# Mutating a minibinder against interleukin-2

The target is interleukin-2: MYRMQLLSCIALSLALVTNSAPTSSSTKKTQLQLEHLLLDLQMILNGINNYKNPKLTRMLTFKFYMPKKATELKHLQCLEEELKPLEEVLNLAQSKNFHLRPRDLISNINVIVLELKGSETTFMCEYADETATIVEFLNRWITFCQSIISTLT

The starting binder is a 71-residue minibinder: NKAKRISRKGKKTIKDFKRKVKEGRVTNHELTLFQLKLLLLVDEAEANDEVSQKLIKDMKQAISMIDMMLQ

This is the structural model for those sequences.
């Protein structure tokens, strides 16, 4: 009798601990990952906006798909799908003064994006009708990161 | 030799573009990537007196075709 009641109390206590598991710790991890993503996107934007990049005008001819809606983490699916085109454009824009290392940088971004969007569920990205330049594309996702971080702080 | 490198890349890019179009279902991303490659090569080729004017014209024609396909 007493042992069964004690085990019940222990099991309930464990359930309460797991059910109230640290959303604060999860929120801090999400915020840190978004801050890393934000910094990586800003690094790319600053690198391509260098006035010594003679290929910038040509890079602006490439058009990226933009998300129809980007207000929550699952919408990072739309960014993930554009990471390969982004890497390819950055590789073409390489010059002696532009040492961004696109493969490594995009690989890091991809890991962060996969962790942030989570879930095995297939969210199907919906794209806006109008495409964007690399500058507009990067600014959109920078704004996304800043917006989500704002909701977490 | 810079002119030989530009010419080799230009010919390869046109060949790859034509092959991809023949395979069908070329995406807009693939088209705009070919166009970016060609624009960069034309810029280099026009700065180099030794690159064939025929090749430059062929690359510009491919760029124009891509513009029409993207409309």
């Amino acid at each position: 009798m007493y042992r069964m009641q004690l085990l019940s109390c222990i099991a309930l206590s464990l359930a309460l601990v797991t059910n109230s598991a640290p959303t604060s710790s999860s929120t801090k991890k999400t915020q840190l990952q978004l801050e890393h993503l934000l910094l990586d996107l800003q690094m790319i934007l600053n690198g391509i906006n260098n006035y010594k990049n003679p290929k910038l005008t040509r890079m602006l001819t490439f058009k990226f798909y933009m998300p129809k809606k980007a207000t929550e983490l699952k919408h990072l699916q739309c960014l993930e799908e554009e990471l390969k085109p982004l890497e390819e454009v950055l590789n073409l824009a390489q010059s002696k003064n532009f040492h961004l290392r696109p493969r490594d940088l995009i690989s890091n971004i991809n890991v962060i994006v996969l962790e942030l969007k989570g879930s095995e569920t297939t969210f199907m990205c919906e794209y806006a009708d109008e495409t964007a330049t690399i500058v507009e594309f990067l600014n959109r996702w920078i704004t996304f990161c800043q917006s989500i971080i704002s909701t977490l702080t | 030799n810079k002119a030989k490198r530009i010419s080799r890349k230009g010919k390869k890019t046109i060949k790859d573009f034509k092959r991809k179009v023949k395979e069908g279902r070329v995406t807009n991303h693939e088209l705009t990537l070919f166009q970016l490659k060609l624009l960069l090569l034309v810029d280099e080729a026009e700065a180099n007196d030794e690159v064939s004017q025929k090749l430059i014209k062929d690359m510009k024609q491919a760029i124009s075709m891509i513009d029409m396909m993207l409309q």

All structures and binding effects described here come from prediction rather than measurement.

## Leucine 33 to alanine, leucine 40 to glycine

Problem: Would these binder mutations disrupt binding relative to the template, the best design so far and initially the starting sequence?

Solution: Yes, predicted binding weakens, so the template stays. Both leucines sit on the binder's second helix, Leu33 against target Phe62, Glu88 and Leu92, and Leu40 against target Lys55, Arg58 and Leu92. Their small replacements hold no steady contact and the binder docks differently, suggesting that this surface needs hydrophobic bulk.

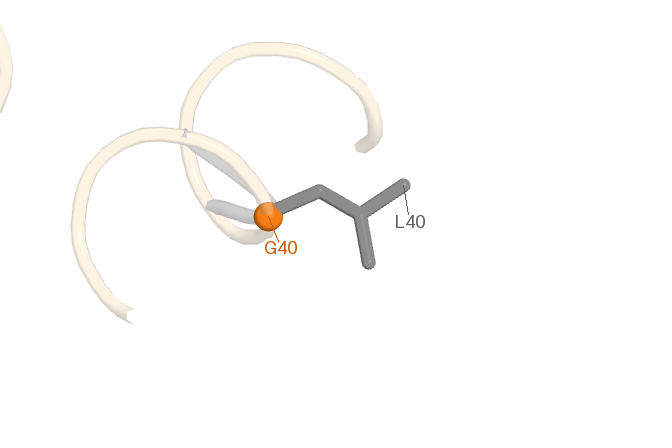
Leucine 40 to glycine, with the old binder overlaid on the new pose and no target residue nearby; close-ups show old side chains gray, new ones orange and target residues blue. Dashes in these pictures mark polar contacts in a single prediction; the text goes by what most predictions agree on, which may be fewer bonds.

## Serine 7 to alanine

Problem: How would you rate this mutation's effect on binding?

Solution: Neutral, the prediction suggests, and it is not kept. Position 7, on the binder's first helix, has no steady target contact with either side chain.

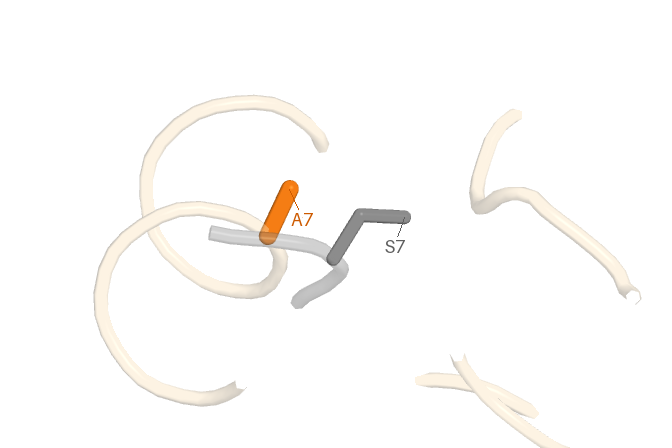
Serine 7 to alanine, with no target residue nearby.

## Histidine 29 to glutamine, leucine 33 to valine

Problem: In which direction does this pair push binding?

Solution: Sharply downward in the prediction. In the template, His29 on the second helix rests against target Phe62, Tyr65 and Pro85. The variant has no reliable docking arrangement. Losing histidine's ring or shortening residue 33 could each be responsible.

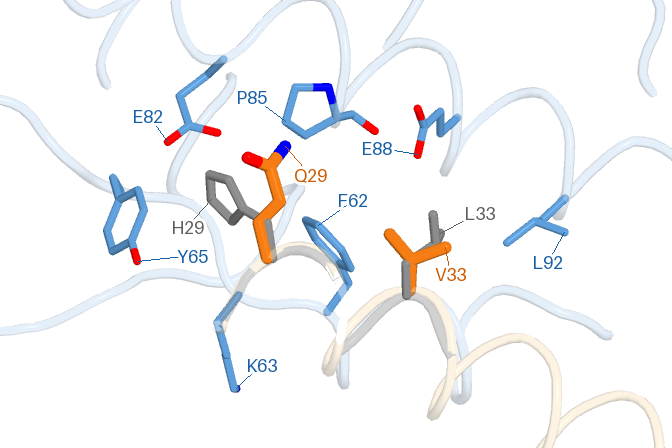
Histidine 29 to glutamine and leucine 33 to valine, overlaid on the earlier pose near target Phe62, Tyr65 and Leu92.

## Leucine 33 to tyrosine

Problem: Does the binder now hold the target more or less avidly?

Solution: Apparently neither; predicted binding is about unchanged, and the template stays. Tyr33 keeps target Glu88 and Leu92 but loses Phe62, so a large ring seems to fit without adding an advantage.

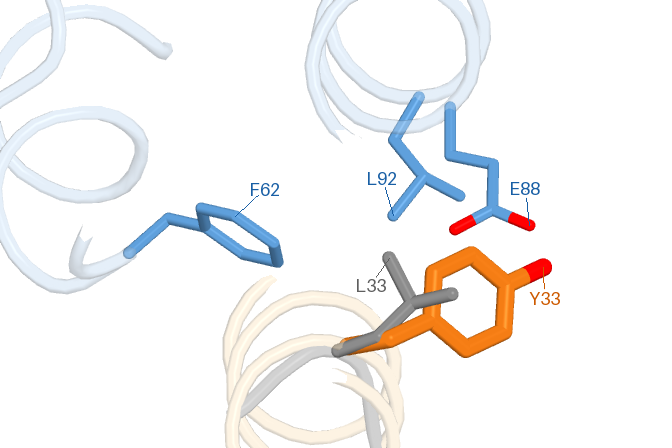
Leucine 33 to tyrosine, with target Phe62, Glu88 and Leu92.

## Asparagine 28 to aspartate, leucine 40 to isoleucine

Problem: Where does this variant stand relative to the template?

Solution: Behind it in predicted binding. Binder residue 28 only grazes target Tyr65 in either form. Ile40 keeps target Lys55 and Arg58 but misses Leu92. That lost hydrophobic contact is a plausible cause, though the added charge at 28 may contribute.

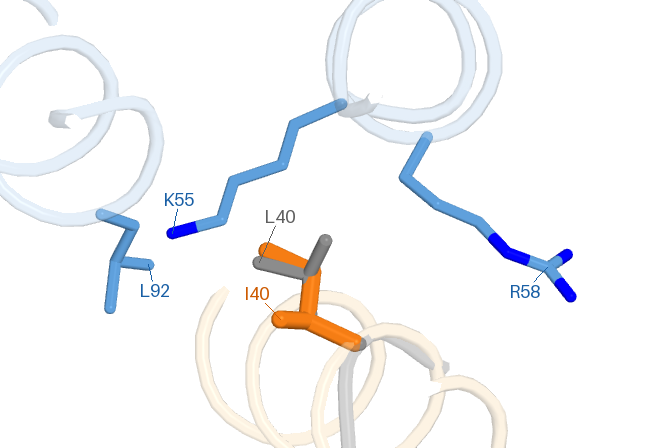
Leucine 40 to isoleucine, with target Lys55, Arg58 and Leu92.

## Leucine 33 to methionine

Problem: Would this mutation disrupt binding?

Solution: No, it enhances predicted binding, and the variant becomes the template. Met33 lies against target Phe62 and Glu88 while giving up Leu92. Its flexible chain may fit more comfortably, but the contacts alone do not explain the gain.

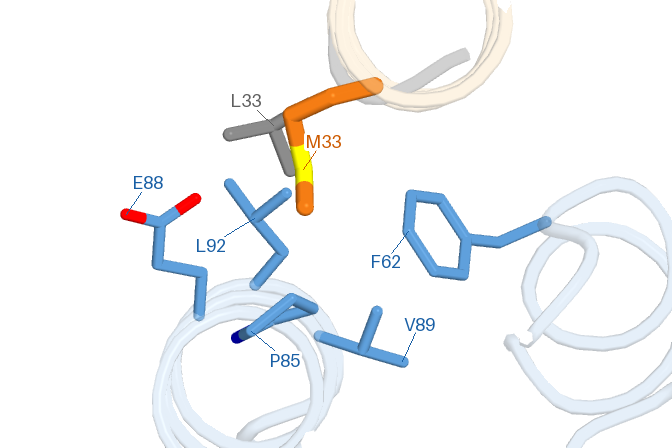
Leucine 33 to methionine, with target Phe62, Glu88 and Leu92.

## Leucine 36 to asparagine, leucine 39 to methionine

Problem: How would you rate this pair?

Solution: Very harmful to predicted binding. In the template, Leu36 nestles against target Arg58, Val89 and Leu92 from the middle of the binding helix, while Leu39 meets target Arg58 and Thr61. The variant finds no convincing pose. A polar amide probably suits the greasy Val89 and Leu92 poorly, although Met39 may share the blame.

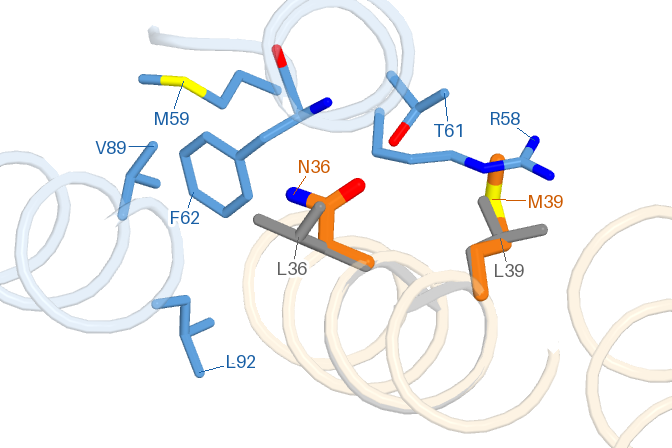
Leucine 36 to asparagine and leucine 39 to methionine, overlaid on the earlier pose near target Arg58, Thr61 and Val89.

## Leucine 40 to methionine, aspartate 43 to serine

Problem: Which way do these mutations move binding?

Solution: Steeply downward, as computed. Binder Asp43, a helical turn beyond Leu40, forms a salt bridge with target Arg58 that uncharged serine cannot replace. With the packing at 40 also altered, no dependable complex emerges, and the effects cannot be separated.

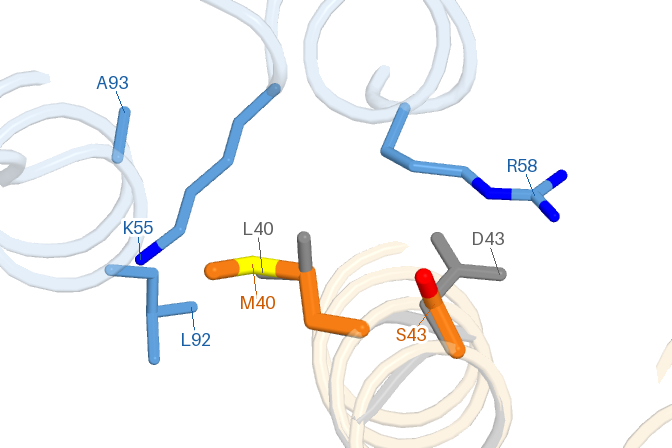
Leucine 40 to methionine and aspartate 43 to serine, overlaid on the earlier pose near target Lys55, Arg58 and Leu92.

## Threonine 32 to valine

Problem: After this mutation, is binding more or less avid?

Solution: Far less avid, the model suggests. Binder Thr32 touches Phe62 in a target loop, whereas the valine variant cannot be placed with confidence. Valine has nearly the same shape but no hydroxyl, so polarity may matter here, though the Phe62 contact does not show why.

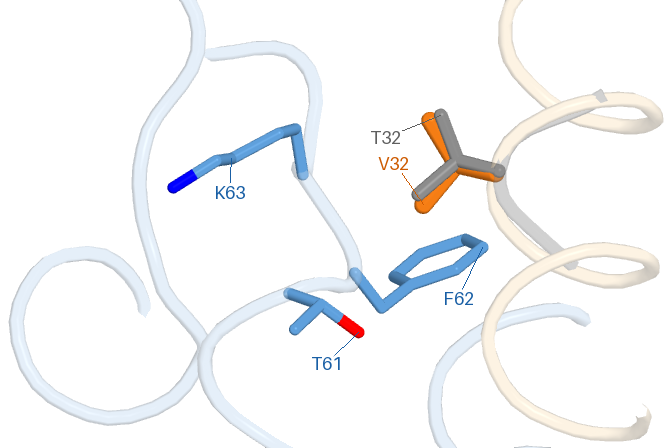
Threonine 32 to valine, overlaid on the earlier pose near target Thr61, Phe62 and Lys63.

## Leucine 39 to isoleucine, aspartate 43 to asparagine

Problem: Where does this variant rank against the template?

Solution: Behind it, by prediction. Binder residue 39 leaves target Arg58 and Thr61, the salt bridge from 43 disappears, and the pose changes. Asparagine resembles aspartate without its charge, which hints that charge matters, though isoleucine is a second suspect.

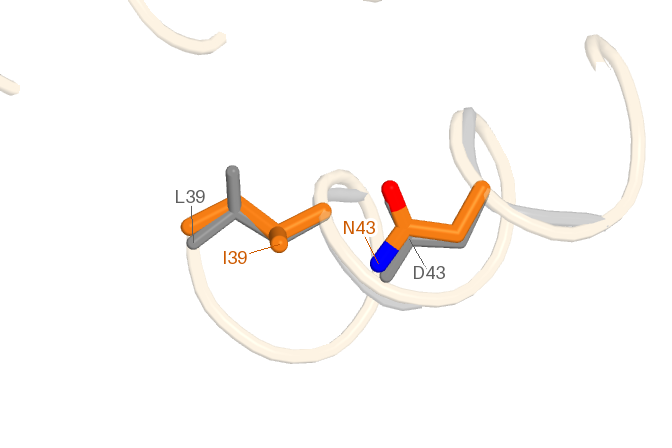
Leucine 39 to isoleucine and aspartate 43 to asparagine, with the old binder overlaid on the new pose and no target residue nearby.

## Methionine 33 to valine

Problem: Would this mutation disrupt binding?

Solution: Yes, predicted binding is severely disrupted. Met33 reaches target Phe62 and Glu88, while valine yields no trustworthy pose. Short and branched at its beta carbon, valine probably lacks reach and is less favorable in a helix.

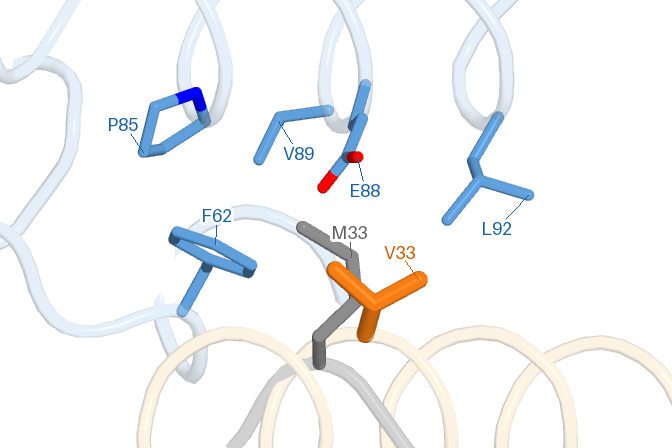
Methionine 33 to valine, with target Phe62, Glu88 and Leu92.

## Methionine 33 to isoleucine, leucine 39 to glutamine

Problem: How would you rate these mutations?

Solution: Strongly harmful, according to the prediction. No credible pose remains to preserve the packing of binder residue 33 on target Phe62, or of 39 on target Arg58. Isoleucine shares valine's beta branch, so shape may be the trouble, but Gln39 could also contribute.

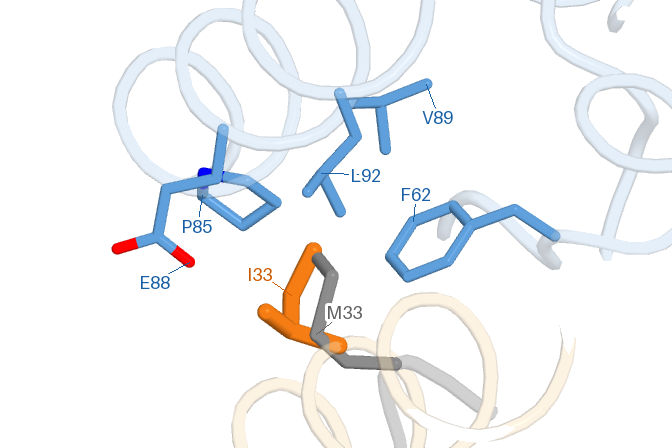
Methionine 33 to isoleucine, with target Phe62, Glu88 and Leu92.

## Leucine 39 to lysine, leucine 40 to valine

Problem: In which direction does this pair push binding?

Solution: Downward, as modelled. Lys39 places a positive charge beside target Arg58, probably causing repulsion, and Val40 misses target Leu92. Binder Glu44 gains a salt bridge to target Lys55 and Leu36 gains Phe62, but Leu36 loses Val89 and binder His29 loses Pro85.

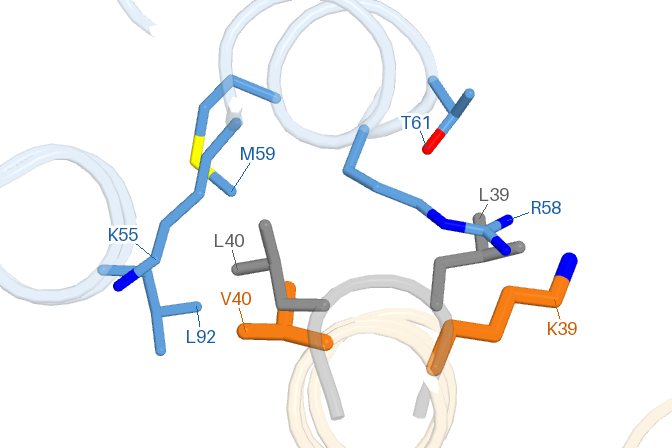
Leucine 39 to lysine and leucine 40 to valine, with target Lys55, Arg58 and Leu92.

## Threonine 32 to aspartate, lysine 37 to glycine

Problem: Does this variant bind more or less avidly?

Solution: Much more avidly in the prediction, and it becomes the template. Asp32 keeps target Phe62 and adds a salt bridge to Lys63 and a hydrogen bond to its backbone. Gly37 only brushes target Leu92, where lysine had packed, while binder Met33 gains Val89 and Leu92. New polar bonds and closer packing may both help; neither mutation is tested alone.

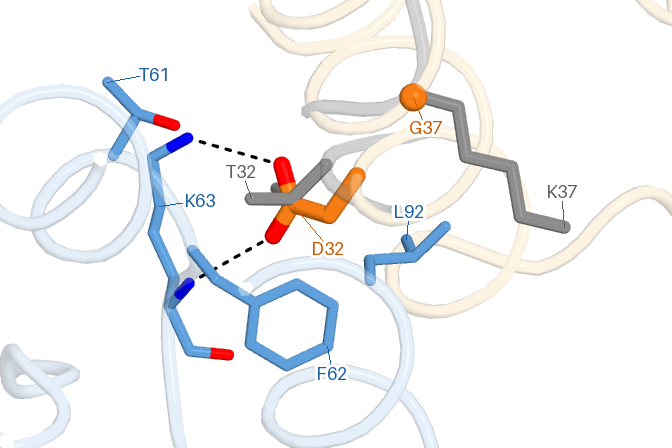
Threonine 32 to aspartate and lysine 37 to glycine, with target Phe62, Lys63 and Leu92.

## Leucine 36 to lysine, glycine 37 to serine

Problem: Where does this variant stand beside the template?

Solution: Far behind in predicted binding. The binder docks differently, and neither new residue holds a steady contact. Lysine likely makes a poor partner for Leu36's target neighbors, positive Arg58 and hydrophobic Val89 and Leu92, though serine's share is unknown.

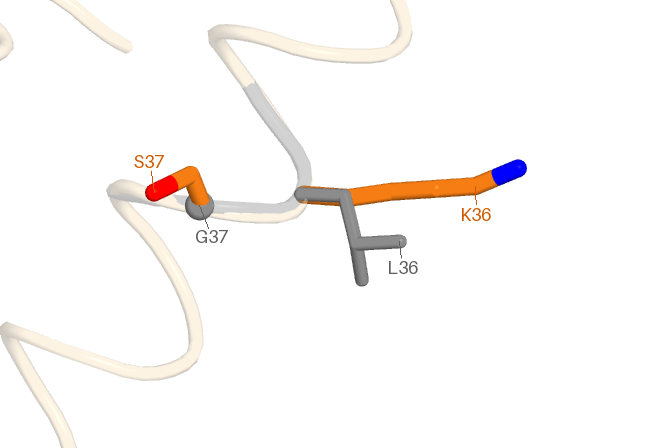
Leucine 36 to lysine and glycine 37 to serine, with the old binder overlaid on the new pose and no target residue nearby.

## Histidine 29 to glutamate, leucine 39 to glutamine

Problem: Would these mutations disrupt binding?

Solution: No, predicted binding looks about the same, and the template stays. Yet the pose changes. Residue 29 gives up target Phe62, Tyr65, Pro85 and a hydrogen bond to Glu82, while 39 leaves target Arg58. These losses do not explain the even result.

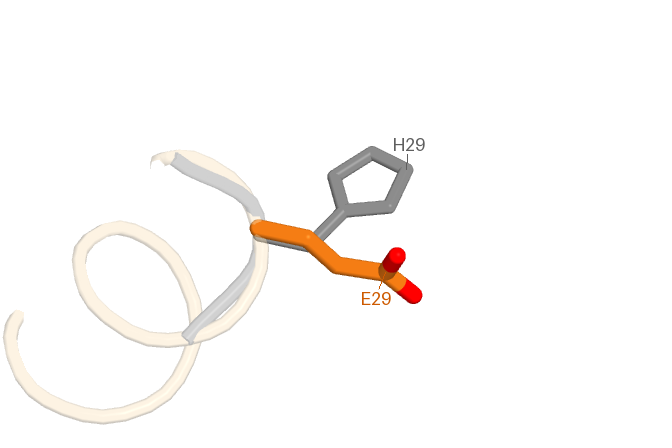
Histidine 29 to glutamate, with the old binder overlaid on the new pose and no target residue nearby.

## Leucine 36 to phenylalanine, leucine 70 to methionine

Problem: How would you rate this pair?

Solution: Very harmful, the model indicates. Phe36 retains target Arg58, Val89 and Leu92 and adds Met59, while residue 70, on the binder's third helix, loses a faint touch on target Lys63. The ring may crowd its site, but the contacts do not account for so large a drop.

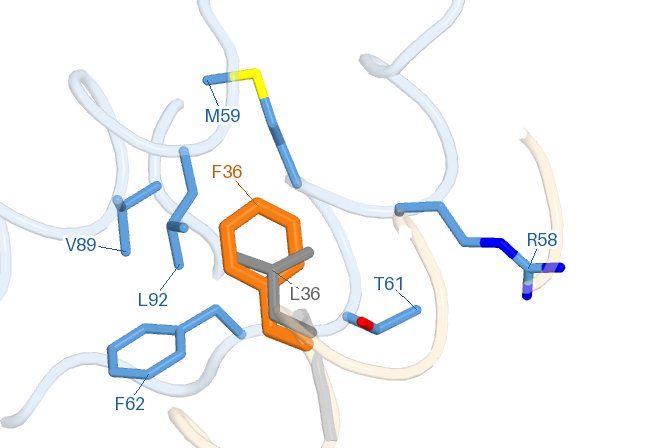
Leucine 36 to phenylalanine, with target Arg58, Met59, Val89 and Leu92.

## Methionine 33 to tyrosine, glutamine 35 to arginine

Problem: Which way do these mutations move binding?

Solution: Upward in the prediction, making this the template. Tyr33 keeps target Glu88 and Leu92 but releases Phe62 and Val89. Arg35 hydrogen-bonds to target Thr61, where glutamine had no steady partner. Binder Leu36 also gains target Phe62, and Asp43 gains Pro54. Tyrosine's earlier tie with leucine hints at a role for arginine, but the background differs and neither is isolated here.

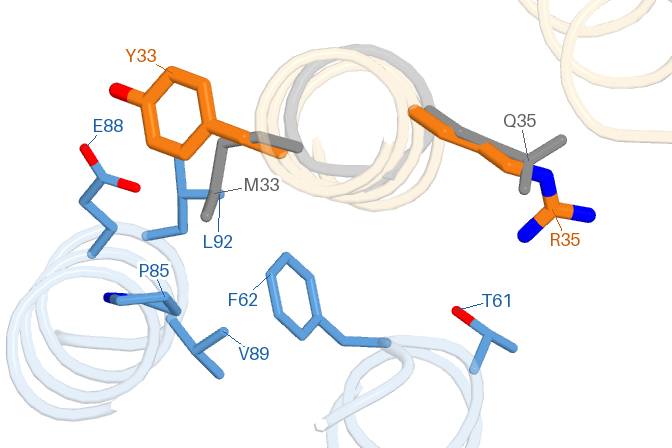
Methionine 33 to tyrosine and glutamine 35 to arginine, with target Thr61, Glu88 and Leu92.

## Histidine 29 to glycine, leucine 40 to tryptophan

Problem: After these mutations, is binding more or less avid?

Solution: Far less avid, by prediction. Gly29 loses histidine's packing and its hydrogen bonds to target Glu82 and the Lys63 backbone. Trp40 adds target Met59, Ala93 and a hydrogen bond to the Lys55 backbone, but the pose shifts and binder Asp43 leaves Pro54. Lost anchoring, excess bulk or both may be responsible.

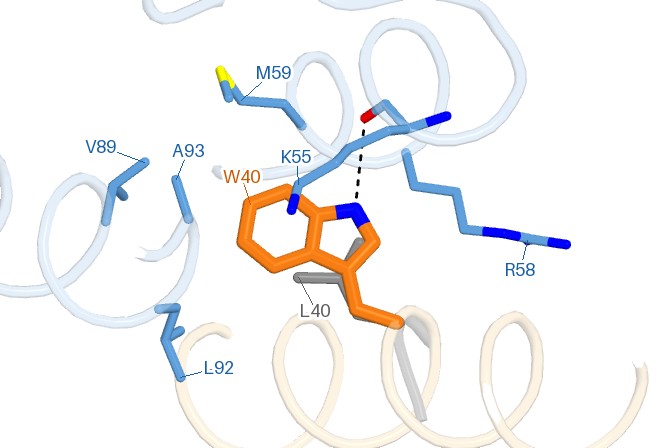
Leucine 40 to tryptophan, with target Lys55, Met59, Leu92 and Ala93.

## What interleukin-2 wants from a binder

The best design carries threonine 32 to aspartate, leucine 33 to tyrosine, glutamine 35 to arginine and lysine 37 to glycine. It has a confidently modelled interface and far better predicted binding than the start.

Its sequence is: NKAKRISRKGKKTIKDFKRKVKEGRVTNHELDYFRLGLLLLVDEAEANDEVSQKLIKDMKQAISMIDMMLQ

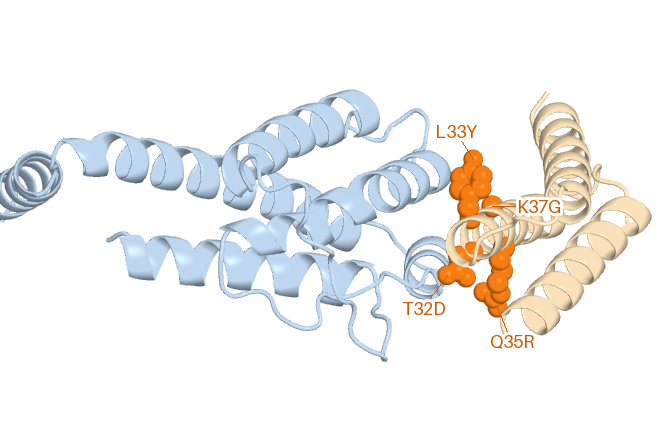
The final complex, with the target pale blue, the binder pale orange and side chains that differ from the start as orange spheres.

The predictions favor a single helical face with a hydrophobic center. Binder Leu36 covers target Arg58, Phe62, Val89 and Leu92, flanked by Leu40 against Lys55, Arg58 and Leu92, and Leu39 against Arg58. Position 33 accepts leucine, methionine or tyrosine, and 37 can be as small as glycine.

Around that center, they favor polar partners: Asp32 for the target Lys63 backbone, Arg35 for Thr61, and a negative charge at 43 for Arg58. His29 anchors this pose at target Phe62, Tyr65, Glu82 and Pro85, although one differently docked variant manages without it.

The clearest things to avoid are valine at 32 or 33. Evidence from paired mutations also argues against isoleucine at 33, replacing leucine at 36 or 40, lysine at 39, and neutralizing 43. Larger rings at 36 and 40 touch more of the target, yet the variants carrying them are predicted to bind far worse.